Fitting a minibinder to a zinc ribbon family protein

How do you hold on to a surface that is oily in some places and charged in others? This site, on a zinc ribbon family protein from Tissierellia, offers strands rich in aromatic and aliphatic side chains alongside glutamates and lysines. A binder has to cover the nonpolar parts without stranding a charge away from water.

The target sequence: MSFFNIYVERENMDFYQPILCSFCGKYGRYEAYIEYHVLRFFCIPLFIVKKKFFAVSTCCNNVYLIKNREKGFMIKRKQGHNVFLLEKDLELLTENDCHGTEAAL

The starting binder, a helical design of 76 residues: GPPPTLEEVKGSSKKENIEVPKSFMAILMRMLRKAQEKKKKEGGSAAILMEIMMLKSMLAQAMAAYIEVLKEPDDN

Predicted starting complex, target first:
């Protein structure tokens, strides 16, 4: 019997980085999100176990993990103007629905 | 007092996020100690043994979560 559960809460971090998408060739932007993993005892939230950072591209709706946690924390602390997300900072998690280019499968 | 809200937990400082699990574990350890004393006084009924097992399980789960908290980088 488990008395604890992890509740996941996602929040927009108000970070926007213009991009020219390498997947679809369209202009878009990365929008950054934080995901809180909260330990709950029954229904009572107790404390944060983990924070994850994500970027979503607006042109493709691709979801990326922001692997560079330091950049994620900078964005969360509202220091995002000093942050530029590189492709090496990101890991693709969810492929897009960009109008048929991936739908060739 | 009233139980914390999700927004209060999301806004907790790193210090608070470390101290809350310590306080919670301290409460569980006190409850476990009392249950073990009750076992000595009244014998190991099924209800008392179940309570001890549940408290040990809760404490183990809380410790595992606390270790994960300690792995998080400082975000301040």
């Amino acid at each position: 019997m488990s008395f604890f559960n992890i509740y996941v809460e996602r929040e927009n971090m108000d970070f926007y980085q213009p991009i020219l998408c390498s997947f679809c060739g369209k202009y878009g932007r990365y929008e950054a999100y934080i995901e809180y993993h909260v330990l709950r005892f029954f229904c009572i939230p107790l404390f944060i176990v983990k924070k994850k950072f994500f970027a979503v591209s607006t042109c493709c709706n691709n979801v990326y993990l922001i692997k560079n946690r330091e950049k994620g924390f900078m964005i969360k602390r509202k220091q995002g103007h000093n942050v530029f997300l590189l492709e090496k900072d990101l890991e693709l998690l969810t492929e897009n629905d960009c109008h048929g280019t991936e739908a060739a499968l | 007092g009233p139980p914390p809200t999700l927004e209060e937990v999301k806004g907790s400082s790193k210090k608070e996020n470390i101290e809350v699990p310590k306080s919670f574990m301290a409460i569980l350890m006190r409850m476990l100690r009392k249950a073990q004393e009750k076992k000595k006084k009244e014998g190991g009924s099924a209800a008392i043994l179940m309570e001890i097992m549940m408290l040990k399980s809760m404490l183990a789960q809380a410790m595992a979560a606390y270790i994960e908290v300690l792995k998080e980088p400082d975000d301040n």

All structures and binding outcomes here are computed predictions, not measurements. Each variant mutates the binder and is compared with the template, the best design up to that point.

The binder with p.Phe24Tyr is a much weaker predicted hit than the template. Phe24, in the binder's second helix, rests against target Phe4 and Phe41, whereas the variant yields no reliable bound structure. The added hydroxyl may be hard to accommodate with the neighbouring side chains as they are, but there are no new contacts to check this against.

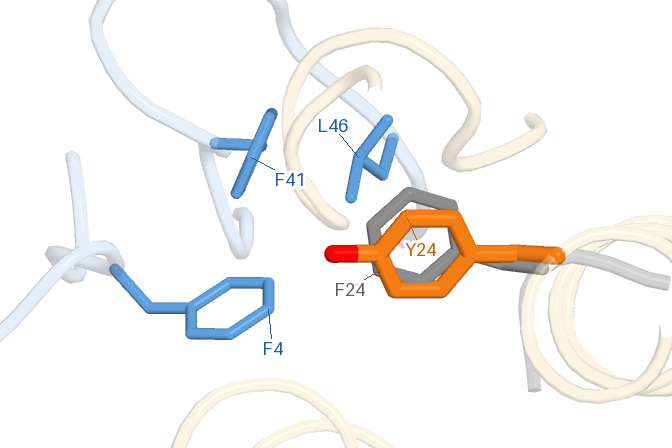
p.Phe24Tyr laid onto the template's pose near target Phe4, Phe41 and Leu46, with the old side chain gray, the new one orange and target residues blue. Here and below, any dashes link polar atoms that lie close in one sampled model; the description keeps to bonds found in a majority of the models.

For p.Gln61Glu, the computed verdict is an equivalent binder. Gln61, in the third helix, lies against target Phe4. Glutamate keeps that contact and hydrogen bonds to target Ser2 and the backbone of Phe3 and Phe4. The cost of pulling a carboxylate out of water may cancel the benefit, and the template keeps its glutamine.

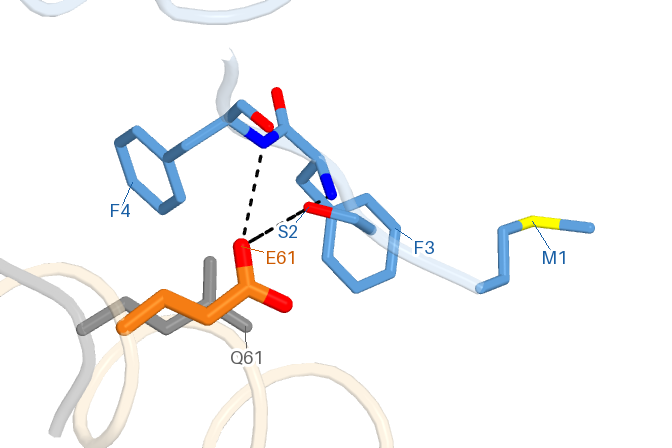
p.Gln61Glu with target Met1, Ser2, Phe3 and Phe4.

Modelled on the target, p.Pro21Ala is a probable improvement. Both residues touch target Phe47 from the second helix, but with alanine, binder Asn17 also reaches that ring and binder Glu72 hydrogen bonds to the backbone of target Lys51. Proline lacks the amide hydrogen that helices rely on, so alanine may let this one settle more comfortably. This variant becomes the template.

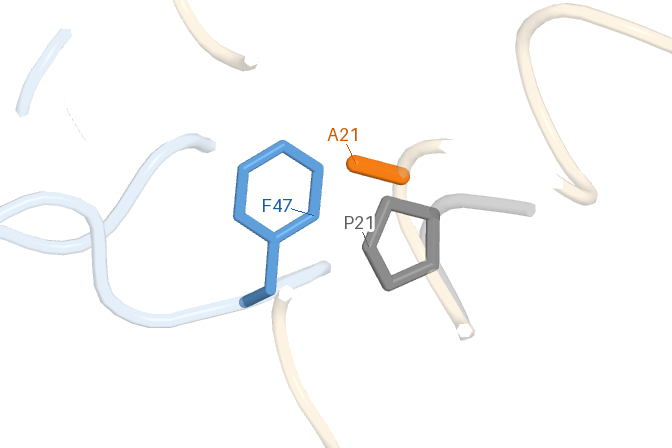
p.Pro21Ala beside target Phe47.

The predicted grip of p.Leu6Gln + p.Glu7Asp + p.Phe24Trp + p.Met54Phe is far looser than before, and no dependable pose emerges. In the template's first helix, Leu6 touches target Tyr7, Glu9 and Val38, while Glu7 sits near the like charge of target Glu9. Binder Phe24 meets target Phe4, Phe41 and Leu46, and binder Met54 meets target Phe3. Added polarity at position 6 or bulkier rings at 24 and 54 could each be responsible.

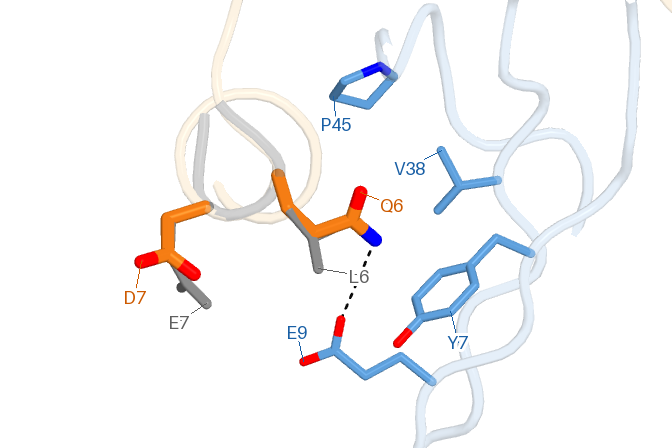
p.Leu6Gln and p.Glu7Asp with target Tyr7, Glu9, Val38 and Pro45.

With the template as baseline, p.Lys10Phe sharply lowers predicted affinity. Lys10, in the first helix, lies along target Tyr36 and forms salt bridges with target Glu9 and Glu11. Phenylalanine finds no lasting partner, and binder Leu6 and Val9 lose hold of target Val38 and Leu46, respectively. The lysine's positive charge probably helps anchor this helix to the acidic patch.

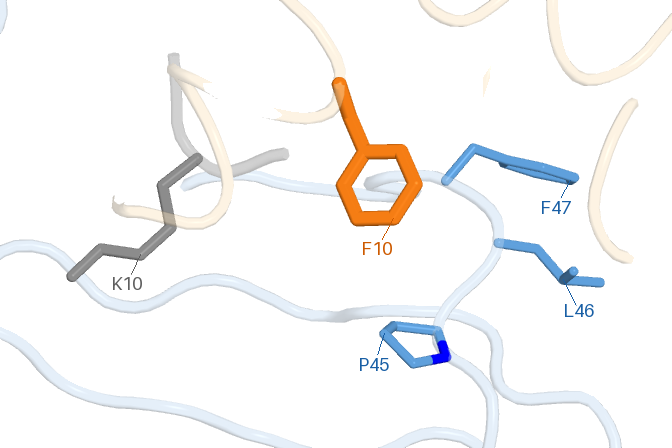
p.Lys10Phe with the old binder laid onto the new pose, showing target Pro45, Leu46 and Phe47.

Put simply, p.Val69Glu is expected to make the binder stick much less tightly. Val69, in the third helix, sits against target Phe47 and Val49, while glutamate only grazes target Ile48. The binder shifts, gaining some contacts elsewhere but losing the hydrogen bond from its Asn17 to the backbone of target Ile48. A charge seems poorly suited to this oily spot.

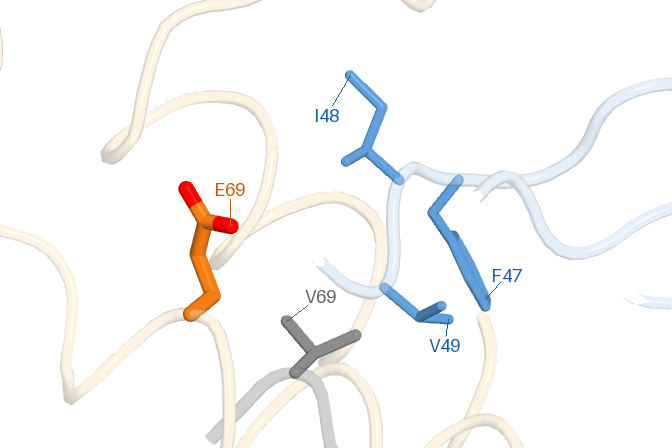
p.Val69Glu with target Phe47, Ile48 and Val49.

The binder with p.Asn76Lys is predicted to be a comparable hit to the template. Asn76, at the very end of the binder, only brushes target Arg77, and lysine makes no persistent contact. This position probably contributes little, and the mutation is not kept.

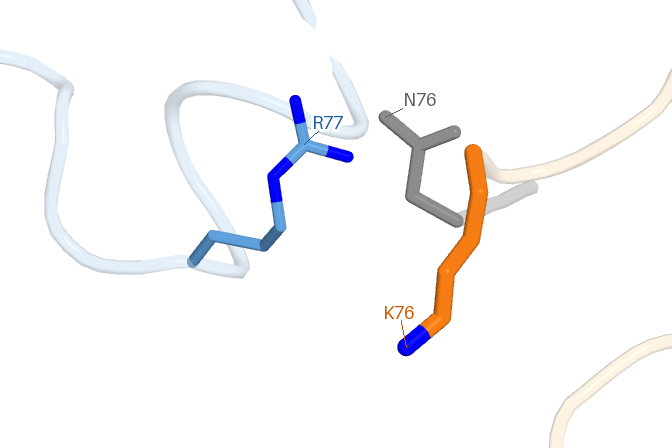
p.Asn76Lys near target Arg77.

The modelled verdict on p.Phe24Leu + p.Ala62Asn + p.Ala65Thr + p.Glu72Gln is a severely impaired binder, with no trustworthy pose. Position 24 gives up its aromatic ring. The third helix gains polar groups at Ala62, which skims target Phe4, and Ala65, which contacts target Leu39 and Phe47. Binder Glu72 loses the charge that pairs with target Arg69. Any of these could hurt, and their effects cannot be separated.

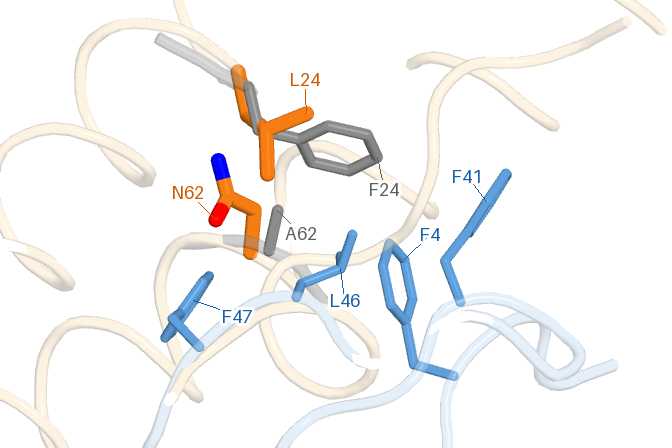
p.Phe24Leu and p.Ala62Asn laid onto the template's pose, with target Phe4, Phe41, Leu46 and Phe47.

On this target, p.Glu72Asp is a probable wash in the model. The shorter acid, in the binder's tail, keeps the salt bridge to target Arg69 and the contact with Lys50, but drops the hydrogen bond to the Lys51 backbone. Binder Asp75 also loses its salt bridge to target Lys51. Either acid appears adequate, and the template stays as it is.

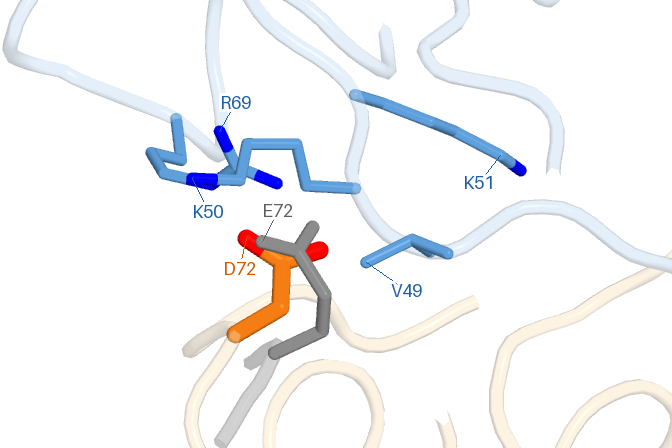
p.Glu72Asp with target Val49, Lys50, Lys51 and Arg69.

The computed grip of p.Ser57Gln + p.Ala65Leu + p.Glu72Ala + p.Pro73Ala is looser than before. Position 57 trades a glancing contact with target Met1 for one with Phe3, and binder Leu65 adds target Phe4 to its existing partners, Leu39 and Phe47. Neither new alanine in the tail engages the target steadily, so the links from these positions to target Lys50, Lys51 and Arg69 disappear. That loss may outweigh the extra packing, though no mutation is tested alone.

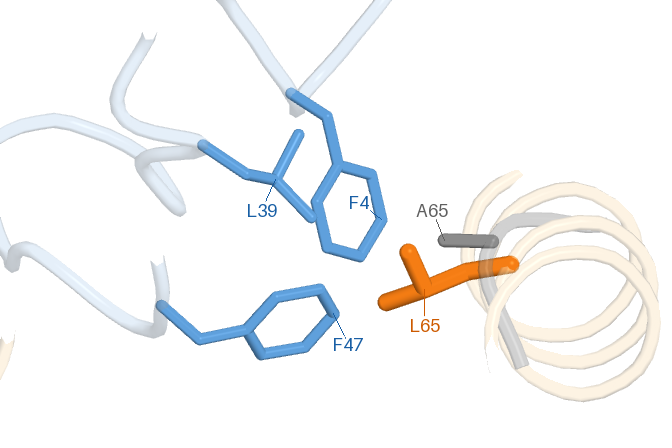
p.Ala65Leu with the old binder laid onto the new pose, showing target Phe4, Leu39 and Phe47.

Against the template, p.Ala62Leu raises predicted affinity. Alanine scarcely reaches target Phe4 from the third helix, whereas leucine nestles against both Phe4 and Phe47, apparently filling spare room with nonpolar surface. Binder Val9 also picks up target Ile48, and binder Gln61 hydrogen bonds to the backbone of target Phe4. Leu62 joins Ala21 in the template.

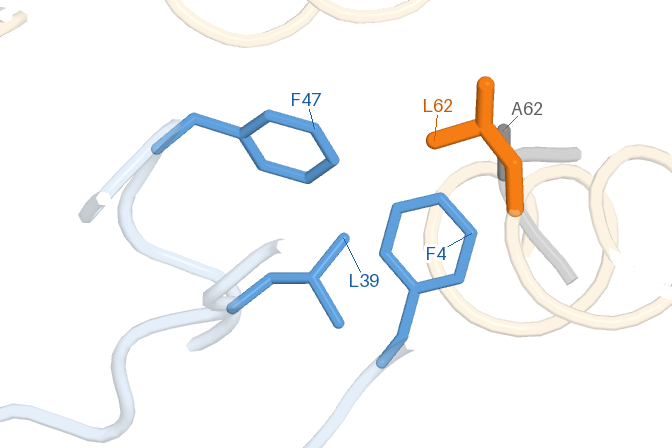
p.Ala62Leu with target Phe4, Leu39 and Phe47.

In this new background, p.Gln61Glu is expected to make the binder stick just as before. Glutamine already hydrogen bonds to the backbone of target Met1, Phe3 and Phe4. Glutamate keeps the Phe3 and Phe4 bonds and swaps Met1 for Ser2. This looks like an even trade, and it is not carried forward.

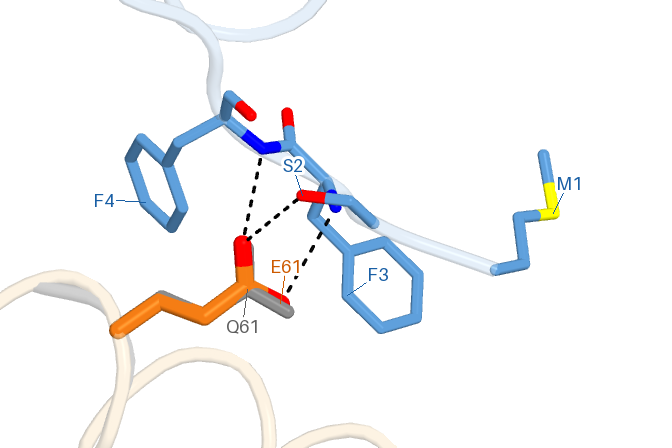
p.Gln61Glu beside target Met1, Ser2, Phe3 and Phe4.

The binder with p.Glu16Asp is a comparable predicted hit. Neither acid at this position in the second helix holds on to the target, so shortening the side chain presumably changes little. The template is unchanged.

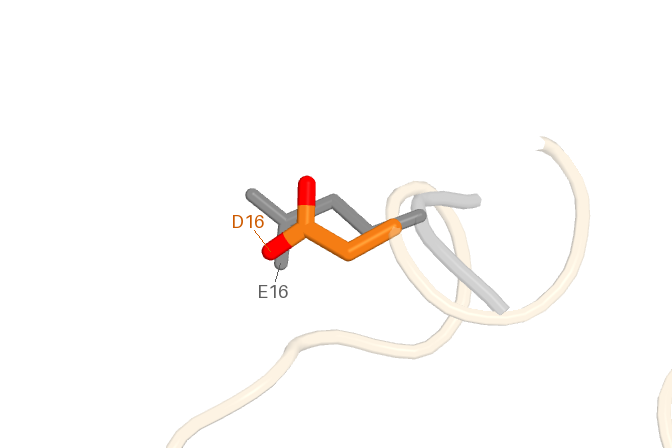
p.Glu16Asp, with no target residue close enough to draw.

For p.Leu6Val + p.Val9Ala + p.Met58Pro + p.Glu68Leu, the predicted verdict is a heavily impaired binder that lacks a credible pose. Two first-helix side chains shrink, including Val9, which spans target Pro45 through Ile48. Proline replaces binder Met58, the partner of target Phe3, Phe4 and Phe41, and leucine replaces binder Glu68 beside target Val49. Lost packing and a proline within the third helix are plausible causes, but neither is isolated.

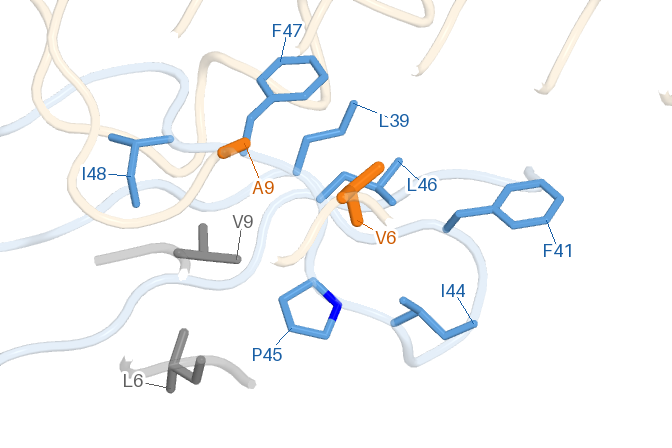
p.Leu6Val and p.Val9Ala laid onto the template's pose, with target Leu39, Phe41, Ile44, Pro45, Leu46, Phe47 and Ile48.

Modelled together, p.Val20Thr + p.Phe24Tyr + p.Gln61Glu + p.Glu72Asp are a probable improvement. In the second helix, Thr20 touches target Phe47 as valine does, while Tyr24 keeps target Leu46 and exchanges Phe4 and Phe41 for Phe47. Binder Glu61 bonds to target Ser2 and the nearby backbone, and binder Asp72 retains target Lys50, Lys51 and Arg69. The backbone of binder Ser12 and Pro73 gains hydrogen bonds to target Lys51 and Arg69, respectively, although binder Asp75 loses its salt bridge.

All four mutations enter the template, and none can claim the credit. Earlier, Glu61 and Asp72 are each neutral alone and Tyr24 is strongly unfavorable. The tyrosine's changed surroundings, now including Thr20, Ala21 and Leu62, may let it sit differently.

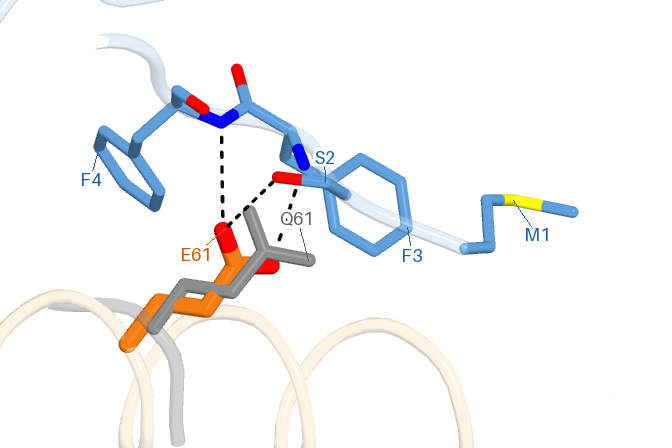
p.Gln61Glu with target Met1, Ser2, Phe3 and Phe4.

The predicted grip of p.Leu6Phe + p.Asp72Glu + p.Asp75Arg + p.Asn76Ser is far looser than before, and its placement is uncertain. A bulky ring replaces the leucine that meets target Glu9 and Val38. In the tail, arginine replaces the aspartate against target Phe73, bringing positive charge to an already basic region. Crowding or repulsion could be at work. Glu72 is tolerated in earlier templates and Asn76 makes only fleeting contact, so those mutations are less likely culprits.

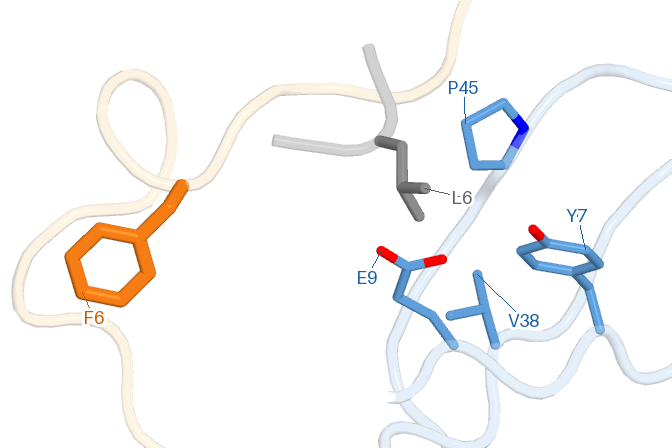
p.Leu6Phe laid onto the template's pose, with target Tyr7, Glu9, Val38 and Pro45.

The best design overall carries p.Val20Thr + p.Pro21Ala + p.Phe24Tyr + p.Gln61Glu + p.Ala62Leu + p.Glu72Asp. It is predicted to bind far better than the start, with a confidently modelled interface.

Its sequence: GPPPTLEEVKGSSKKENIETAKSYMAILMRMLRKAQEKKKKEGGSAAILMEIMMLKSMLAELMAAYIEVLKDPDDN

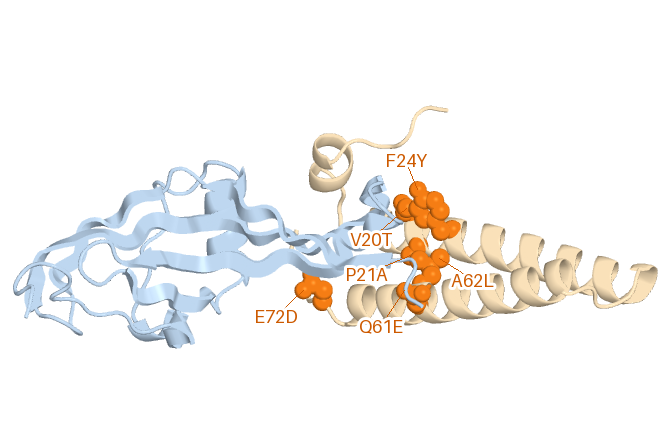
The final complex, with the target pale blue, the binder pale orange and side chains that differ from the start as orange spheres.

The predictions favor a binder that surrounds target Phe47 with largely nonpolar surface, supplied here by binder positions 9, 20, 21, 24, 62, 65 and 69. Alanine is preferred to proline at 21, leucine to alanine at 62, and valine to glutamate at 69. Binder Met54 and Met58 cover the target's N-terminal phenylalanines, and binder Leu6 meets target Val38.

Around that core, the predictions favor matched polar groups: lysine at binder position 10 for target Glu9 and Glu11, an acid at 72 for target Arg69, and glutamine or glutamate at 61 for the target's N-terminal backbone. Binder Asn17 adds a hydrogen bond to the backbone of target Ile48, while positions 16 and 76 tolerate the substitutions tried.

The clearest things to avoid are a charge at 69 and the loss of the lysine at 10. Changes at 6 and proline at 58 deserve caution, though they appear only in combinations. Position 24 is best judged together with its neighbours, since the same tyrosine fares badly in one background and belongs to the best predicted design in another.